Client: Which surface does this nanobody cover on its target, an N-acetyltransferase domain-containing protein from Roseateles?

The target sequence, possibly a single domain, is: MGCAALTVRQSVDRARSLALIERAAAFEVTGGVTVNDLVNGCALFDVVDGEGRAVAAFALRVDQFEAGRQLSVTAAGGEGDNGATEAMAAWCERQAGEHIGARVLTCQTRRRGLVRRLERQGYRVTGYVLSKEI

The starting nanobody is: QVQLVESGGGLVQAGGSLRLSCAASGYTFSNYAMGWFRQAPGKEREGVAAMSGNGLLALYADSVKGRFTISRDKGKNTVYLQMDSLKPEDTATYYCAANNILGLDSDWDHWGQGTQVTVSS

Predicted structure:
């Protein structure tokens, strides 16, 4: 067990949170959107270490569909802390169930390693995004 | 340009309730988050409660959780803050704000003029 536990807090410094997210923006599924596009309409959160330093940040949006509510992680990024993904996922799953009543929690990624990590946590690939340059 | 007008402030005894309203006018995007911030004399402005444009996600400062409730009218550009179990520490000027990102940081794009809330002991 490491000496620092990771926790999730609301963003307190928007510019810093956006900078952390931007570190991974080149790996978003479309490749053509900015961080500002991805976070529009979202709430920002930080993953912080035991010293209170933000090591990752992510953006959440809730949408209502006919089948129910959907919680989406629209963007995430960080400084390469291996525990941040798991902390973020666990926290988002609690919000989805306990506070939002979401039917599903979703994210998109081009990173195959992240897909495999999340599949071991019970996530399922449910689709693909296709693009063509015009 | 978006204009925000707060109302509903006043003087109330500790333990009492107030409901603040904020009406948005001018050009308004349906996706704007709206929120309430407060500033007491000599202190920095702090986020109190904020809500996403579709009303499905709300954030609260820890100091007000369980006591304050943010809401929005469906089909109107109005946001409300129901303040219950008020404490003298809640005394402040309350500002309505609008932004494209939902958060409790004070870096928001559009601000109202403020309404005074005073809680006497």
């Amino acid at each position: 067990m490491g000496c620092a536990a990771l926790t999730v807090r609301q963003s307190v410094d928007r510019a810093r949170s956006l900078a952390l997210i931007e570190r991974a923006a080149a790996f978003e599924v479309t490749g053509g959107v900015t961080v500002n596009d991805l976070v529009n309409g979202c709430a920002l959160f930080d993953v912080v270490d035991g010293e209170g330093r933000a090591v990752a940040a992510f953006a959440l949006r809730v949408d209502q569909f006919e089948a129910g509510r959907q919680l989406s992680v629209t963007a995430a990024g960080g400084e390469g802390d291996n525990g941040a993904t798991e902390a973020m996922a666990a926290w988002c799953e609690r919000q989805a169930g306990e506070h939002i009543g979401a039917r599903v929690l979703t994210c998109q990624t081009r990173r195959r390693g992240l897909v495999r990590r999340l599949e071991r946590q019970g996530y399922r690939v449910t689709g693909y995004v296709l693009s063509k340059e015009i | 340009q978006v204009q925000l007008v707060e109302s509903g402030g006043g003087l109330v005894q500790a333990g009492g309730s107030l409901r603040l309203s904020c009406a948005a006018s001018g050009y308004t995007f349906s996706n704007y988050a709206m929120g309430w911030f407060r500033q007491a004399p000599g202190k920095e402005r702090e986020g109190v409660a904020a809500m996403s444009g579709n009303g499905l996600l709300a954030l609260y400062a820890d100091s007000v959780k369980g006591r304050f409730t943010i809401s929005r009218d469906k089909g109107k550009n109005t946001v409300y803050l129901q303040m219950d179990s008020l404490k003298p520490e809640d005394t402040a000027t309350y500002y309505c704000a609008a932004n494209n990102i939902l958060g409790l940081d004070s870096d928001w794009d559009h601000w109202g003029q403020g309404t005074q809330v005073t809680v006497s002991s």

Consultant: It covers several strands and their neighbouring loops and helices. Numbering each chain sequentially, without an antibody scheme, the binder's CDR3 meets target residues V39 to L44, Q10 and R14, while CDR2 lies over target V62 to Q64, Q10 and F45. All structures and outcomes here are predictions, with no affinity measurements behind them.

Client: Taking the best design so far as the baseline, what does L59M in CDR2 do?

Consultant: It is predicted to be tolerated, with no real gain. Methionine rests against target Q10 and F45 just as leucine does, so either nonpolar chain seems to fit. The baseline keeps L59.

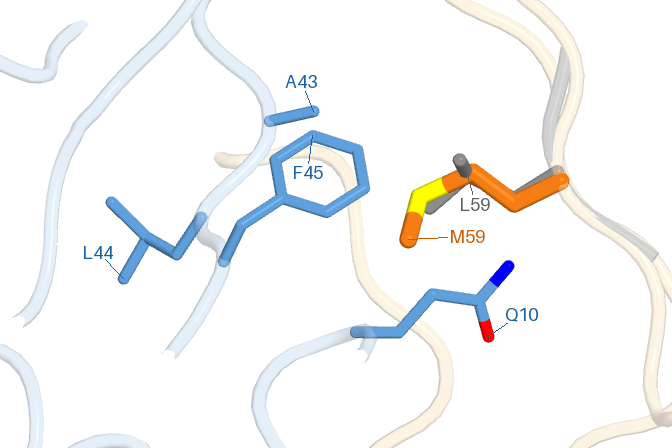
L59M beside target Q10 and F45, with the old side chain gray, the new one orange and target residues blue. Only one of the repeated predictions is pictured each time, with dashes for its possible hydrogen bonds; a bond that most other predictions lack is treated as absent in the text.

Client: What about L57I+D107A, spanning CDR2 and CDR3?

Consultant: Predicted affinity is lower. In the baseline, L57 touches target V62, and D107 holds target R14 through a salt bridge and a backbone hydrogen bond. Alanine cannot pair charges, and isoleucine branches closer to the backbone. Either could matter, but the variant cannot be placed reliably.

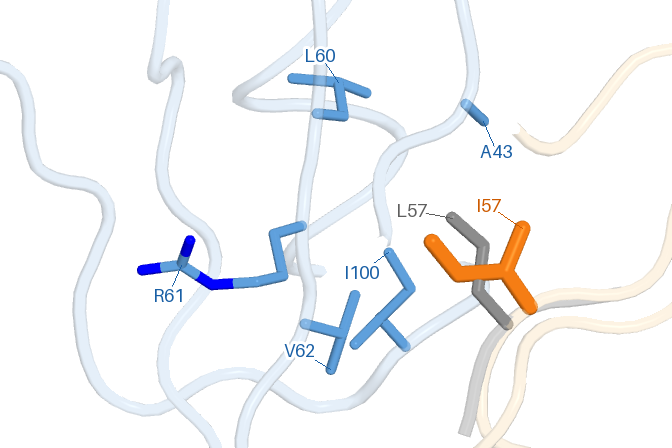
L57I near target A43, L60 and V62.

Client: And serine at both positions, L57S+D107S?

Consultant: That is expected to reduce affinity greatly, and no dependable binding geometry emerges. Serine offers neither leucine's nonpolar bulk for target V62 nor a charge for R14, though this step cannot separate the two losses.

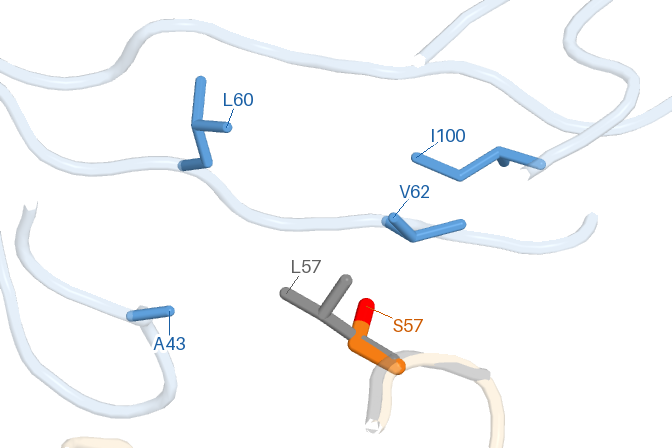
L57S overlaid on the baseline pose, near target L60 and V62.

Client: How does L102F+D107S, within CDR3, fare?

Consultant: Predicted affinity is about unchanged, so the baseline stays. F102 keeps leucine's backbone hydrogen bond to target C42 and its contact with A43, adding a backbone bond to L44 and contact with C42. S107 loses the salt bridge but retains the backbone bond to target R14. The charge may be dispensable, or phenylalanine may compensate.

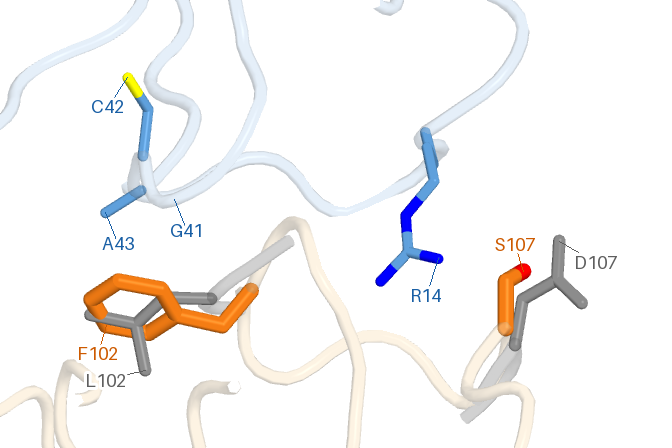
L102F+D107S with target R14, C42 and A43.

Client: What happens with L57I+D107Y?

Consultant: The pair is predicted to be very damaging, leaving the binder's placement uncertain. Tyrosine may crowd target R14, and isoleucine may fit V62 poorly. Every variant that replaces L57 has lost ground, which suggests leucine matters, but each also changes position 107.

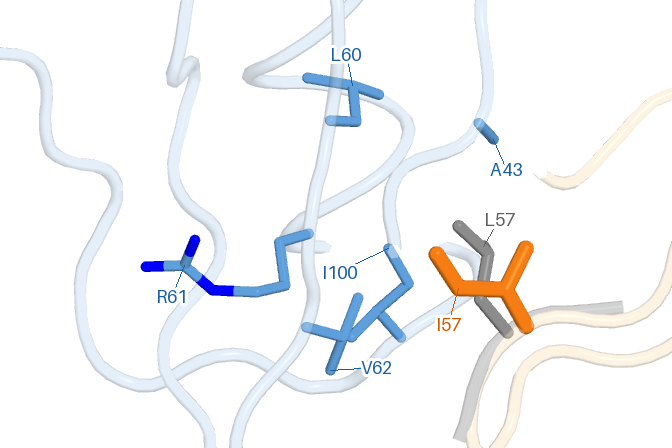
L57I among target L60, R61 and V62.

Client: And two histidines in CDR3, N99H+N100H?

Consultant: They are predicted to be tolerated, without displacing the baseline. N99 only grazes target R14, whereas H99 leans on it and forms a hydrogen bond. H100 trades a hydrogen bond to target N40 for simple contact, keeping its backbone bond with G41. Gain and loss may cancel.

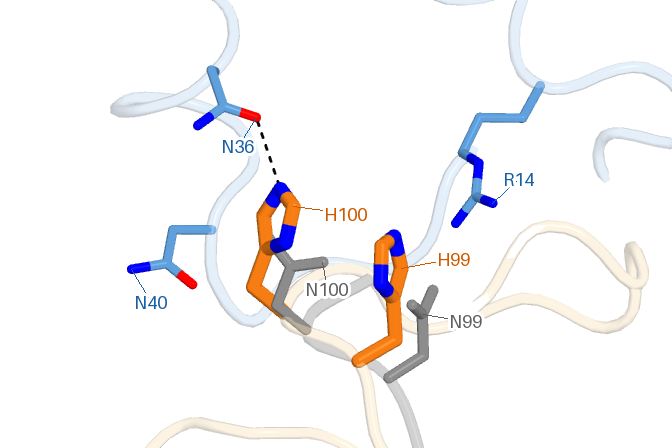
N99H+N100H with target R14, N36 and N40.

Client: What do charges in CDR2 do, as in L56E+L59R?

Consultant: Predicted affinity is far lower, with no trustworthy model of the complex. L56 normally covers target V62, D63 and Q64, and L59 meets Q10 and F45. Glutamate could be repelled by D63, while arginine beside F45 may pay a cost for shedding water.

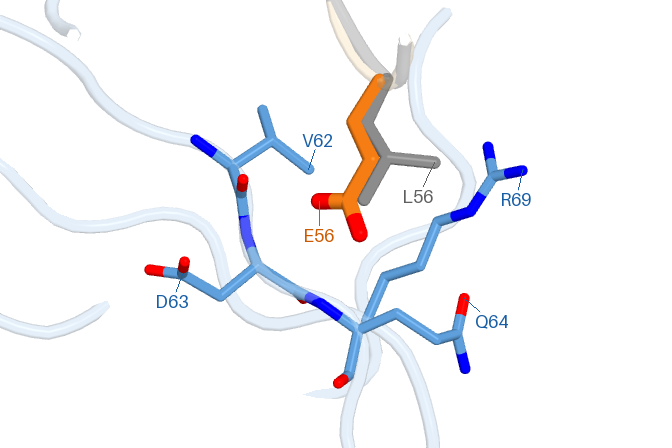
L56E overlaid on the baseline pose, near target V62, D63, Q64 and R69.

Client: How about I101K+L102Y in CDR3?

Consultant: This is expected to reduce affinity sharply. The variant's contacts are unresolved, but baseline I101 sits against target V39, L44 and R14. Lysine would bring a positive charge to nonpolar residues and an arginine, a plausible mismatch. Tyrosine near target A43 may contribute too.

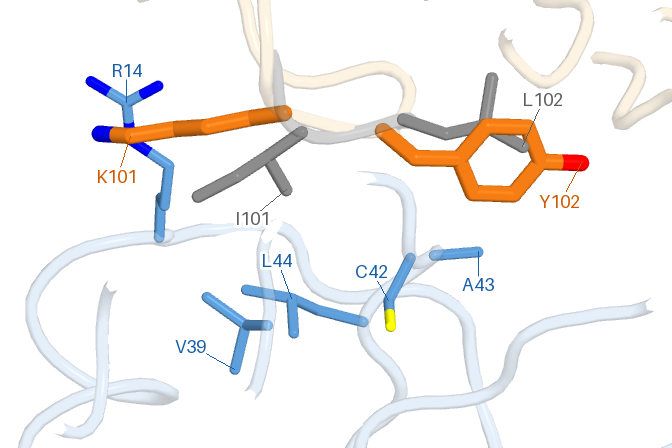
I101K+L102Y overlaid on the baseline pose, with target R14, V39, A43 and L44.

Client: What does L56Q do alone?

Consultant: Predicted affinity holds roughly level, and L56 stays. Glutamine still touches target V62 and Q64, giving up D63 and gaining a hydrogen bond to R69. This partly polar patch apparently accepts a long, neutral polar chain.

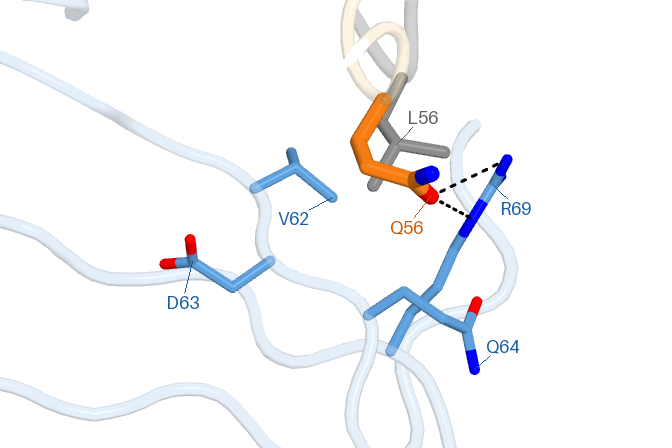
L56Q with target V62, Q64 and R69.

Client: And L56T at the same position?

Consultant: Threonine is predicted to be damaging, and the binder's position becomes doubtful. It is shorter than leucine or glutamine and branches earlier, so it may fail to reach across target V62 to Q64.

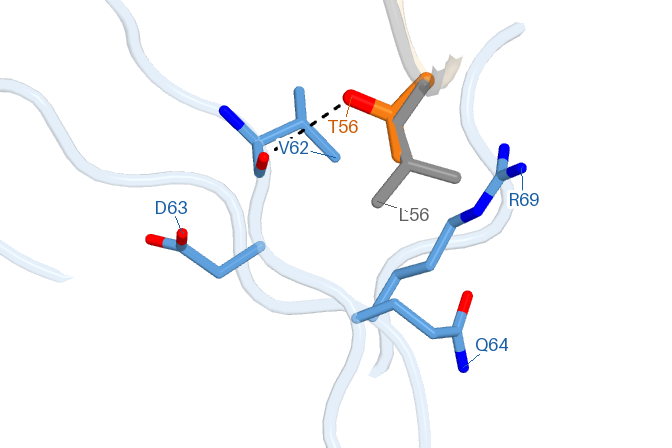
L56T beside target V62, D63 and Q64.

Client: What comes of G103T+D107S in CDR3?

Consultant: Predicted affinity is higher, and this becomes the baseline. G103 has no lasting contact, whereas T103 reaches target L44. At target R14, S107 replaces the salt bridge with a hydrogen bond and keeps the backbone bond, while binder D105 gains a bond to that arginine's backbone. Threonine may fill a gap and stiffen the loop, but neither mutation is tested alone.

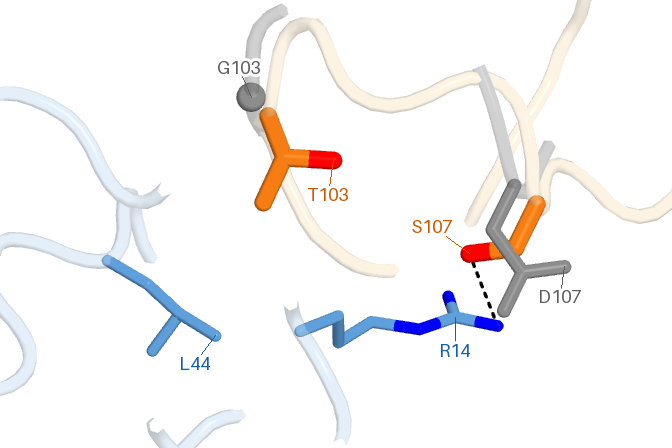
G103T+D107S with target R14 and L44.

Client: From there, what about N99D+L102G?

Consultant: It is expected to reduce affinity, so neither mutation is adopted. D99 gains a salt bridge to target R14, and G102 retains the backbone bonds to C42 and L44. However, the contact with target A43 disappears, as does binder N100's hydrogen bond to N40. Those losses, perhaps with glycine's flexibility, seem to outweigh the bridge and some new CDR2 contacts.

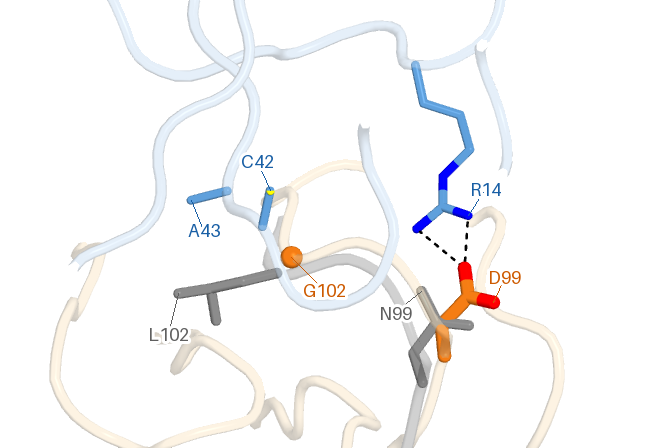
N99D+L102G with target R14, C42 and A43.

Client: And N54H+D105I, one in each loop?

Consultant: Predicted affinity is much lower, and no convincing arrangement is found. In the baseline, N54 hydrogen-bonds to the target backbone at V62, and D105 does so at R14. Isoleucine's side chain cannot make such a bond, and histidine may have the wrong shape.

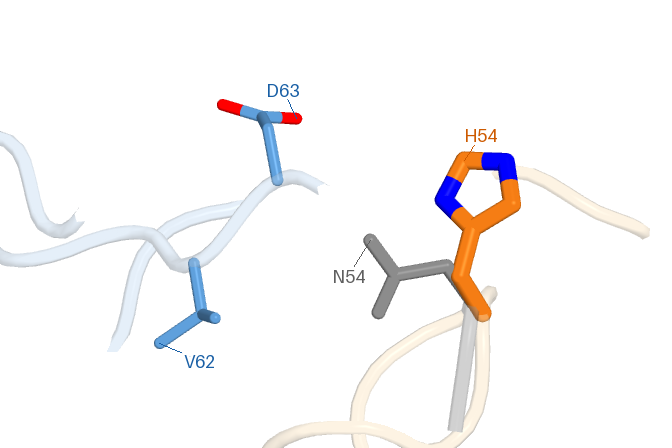
N54H overlaid on the baseline pose, beside target V62 and D63.

Client: How does N99D+L102I compare with the baseline?

Consultant: It is predicted to be advantageous, and both mutations carry forward. D99 again forms a salt bridge with target R14. I102 preserves the backbone bonds and the A43 contact while also touching C42. Binder I101 gains contact and a backbone bond with R14, and T103 reaches target S11. Only position 102 distinguishes this from the glycine variant, so isoleucine beats glycine there, probably by supplying nonpolar bulk and favoring an extended backbone. The separate worth of D99 is unknown.

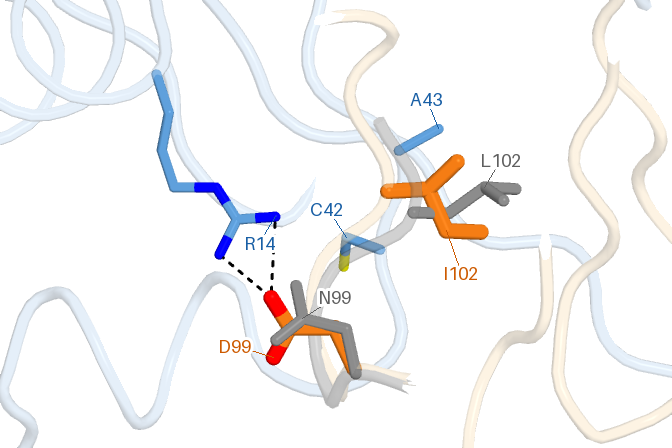
N99D+L102I with target R14, C42 and A43.

Client: What if I102L+T103G restores two original residues?

Consultant: Predicted affinity is lower, so I102 and T103 remain. L102 loses the backbone bond to target L44 and the packing against C42, and glycine gives up threonine's contacts with S11, R14 and L44. Binder L104 also loses its backbone bond to S11. Although D105 gains a salt bridge to R14, the loop appears less well seated.

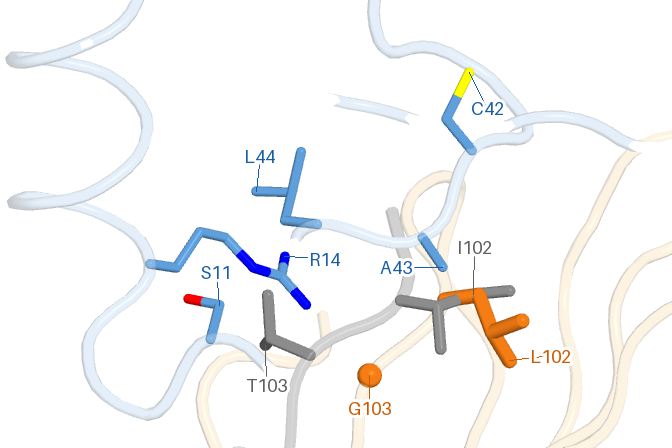
I102L+T103G with target S11, R14, C42 and L44.

Client: What does L104N in CDR3 do?

Consultant: It is expected to enhance affinity and joins the baseline. N104 keeps the backbone bond to target S11 but drops leucine's contact with Q10. Binder I101 also lets go of R14, and I102 no longer presses against C42. These losses do not explain the improvement.

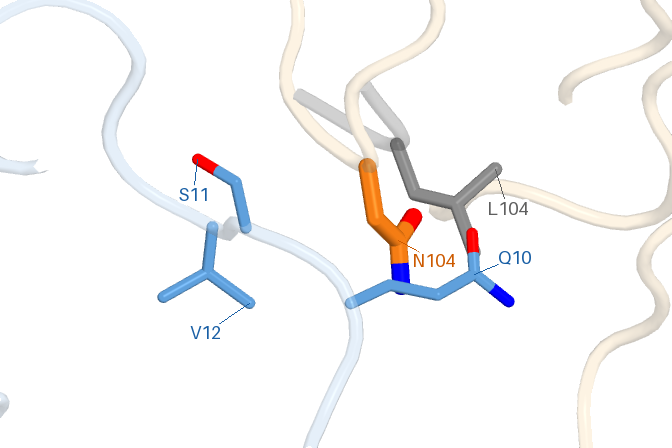
L104N with target Q10, S11 and V12.

Client: Which design comes out best overall?

Consultant: The one carrying N99D+L102I+G103T+L104N+D107S. Its predicted affinity is far higher than the starting design's, and its interface is modelled with confidence.

Its sequence is: QVQLVESGGGLVQAGGSLRLSCAASGYTFSNYAMGWFRQAPGKEREGVAAMSGNGLLALYADSVKGRFTISRDKGKNTVYLQMDSLKPEDTATYYCAADNIITNDSSWDHWGQGTQVTVSS

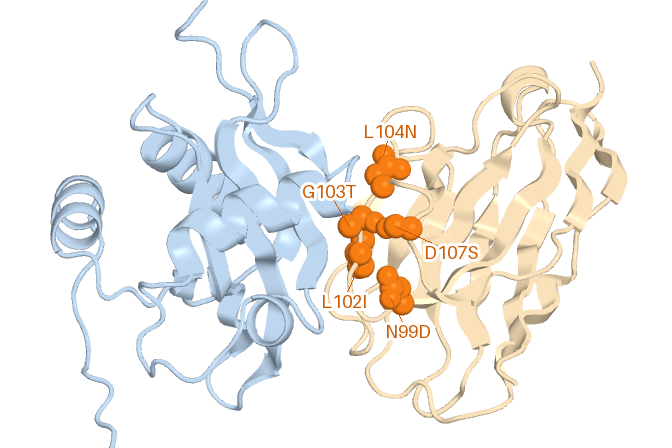
The whole final complex, with the target pale blue, the binder pale orange and side chains that differ from the start as orange spheres.

Client: So what does this target want from a binder?

Consultant: The predictions favor a CDR3 whose backbone pairs with target G41, C42, L44 and S11, supported by nonpolar I101 against V39 and L44, I102 over A43, and a small branched T103 by L44. Around target R14 they favor acidic or hydrogen-bonding partners, here D99, D105 and S107. At binder position 104, asparagine is preferred to leucine.

In CDR2, they favor keeping N54 for the backbone of target V62, leucine or glutamine at 56, leucine at 57, and leucine or methionine at 59. They argue against threonine at 56 and glycine at 102. On the weaker evidence of paired mutations, they also discourage charges at 56, 59 and 101, glycine at 103, and replacing N54, L57 or D105.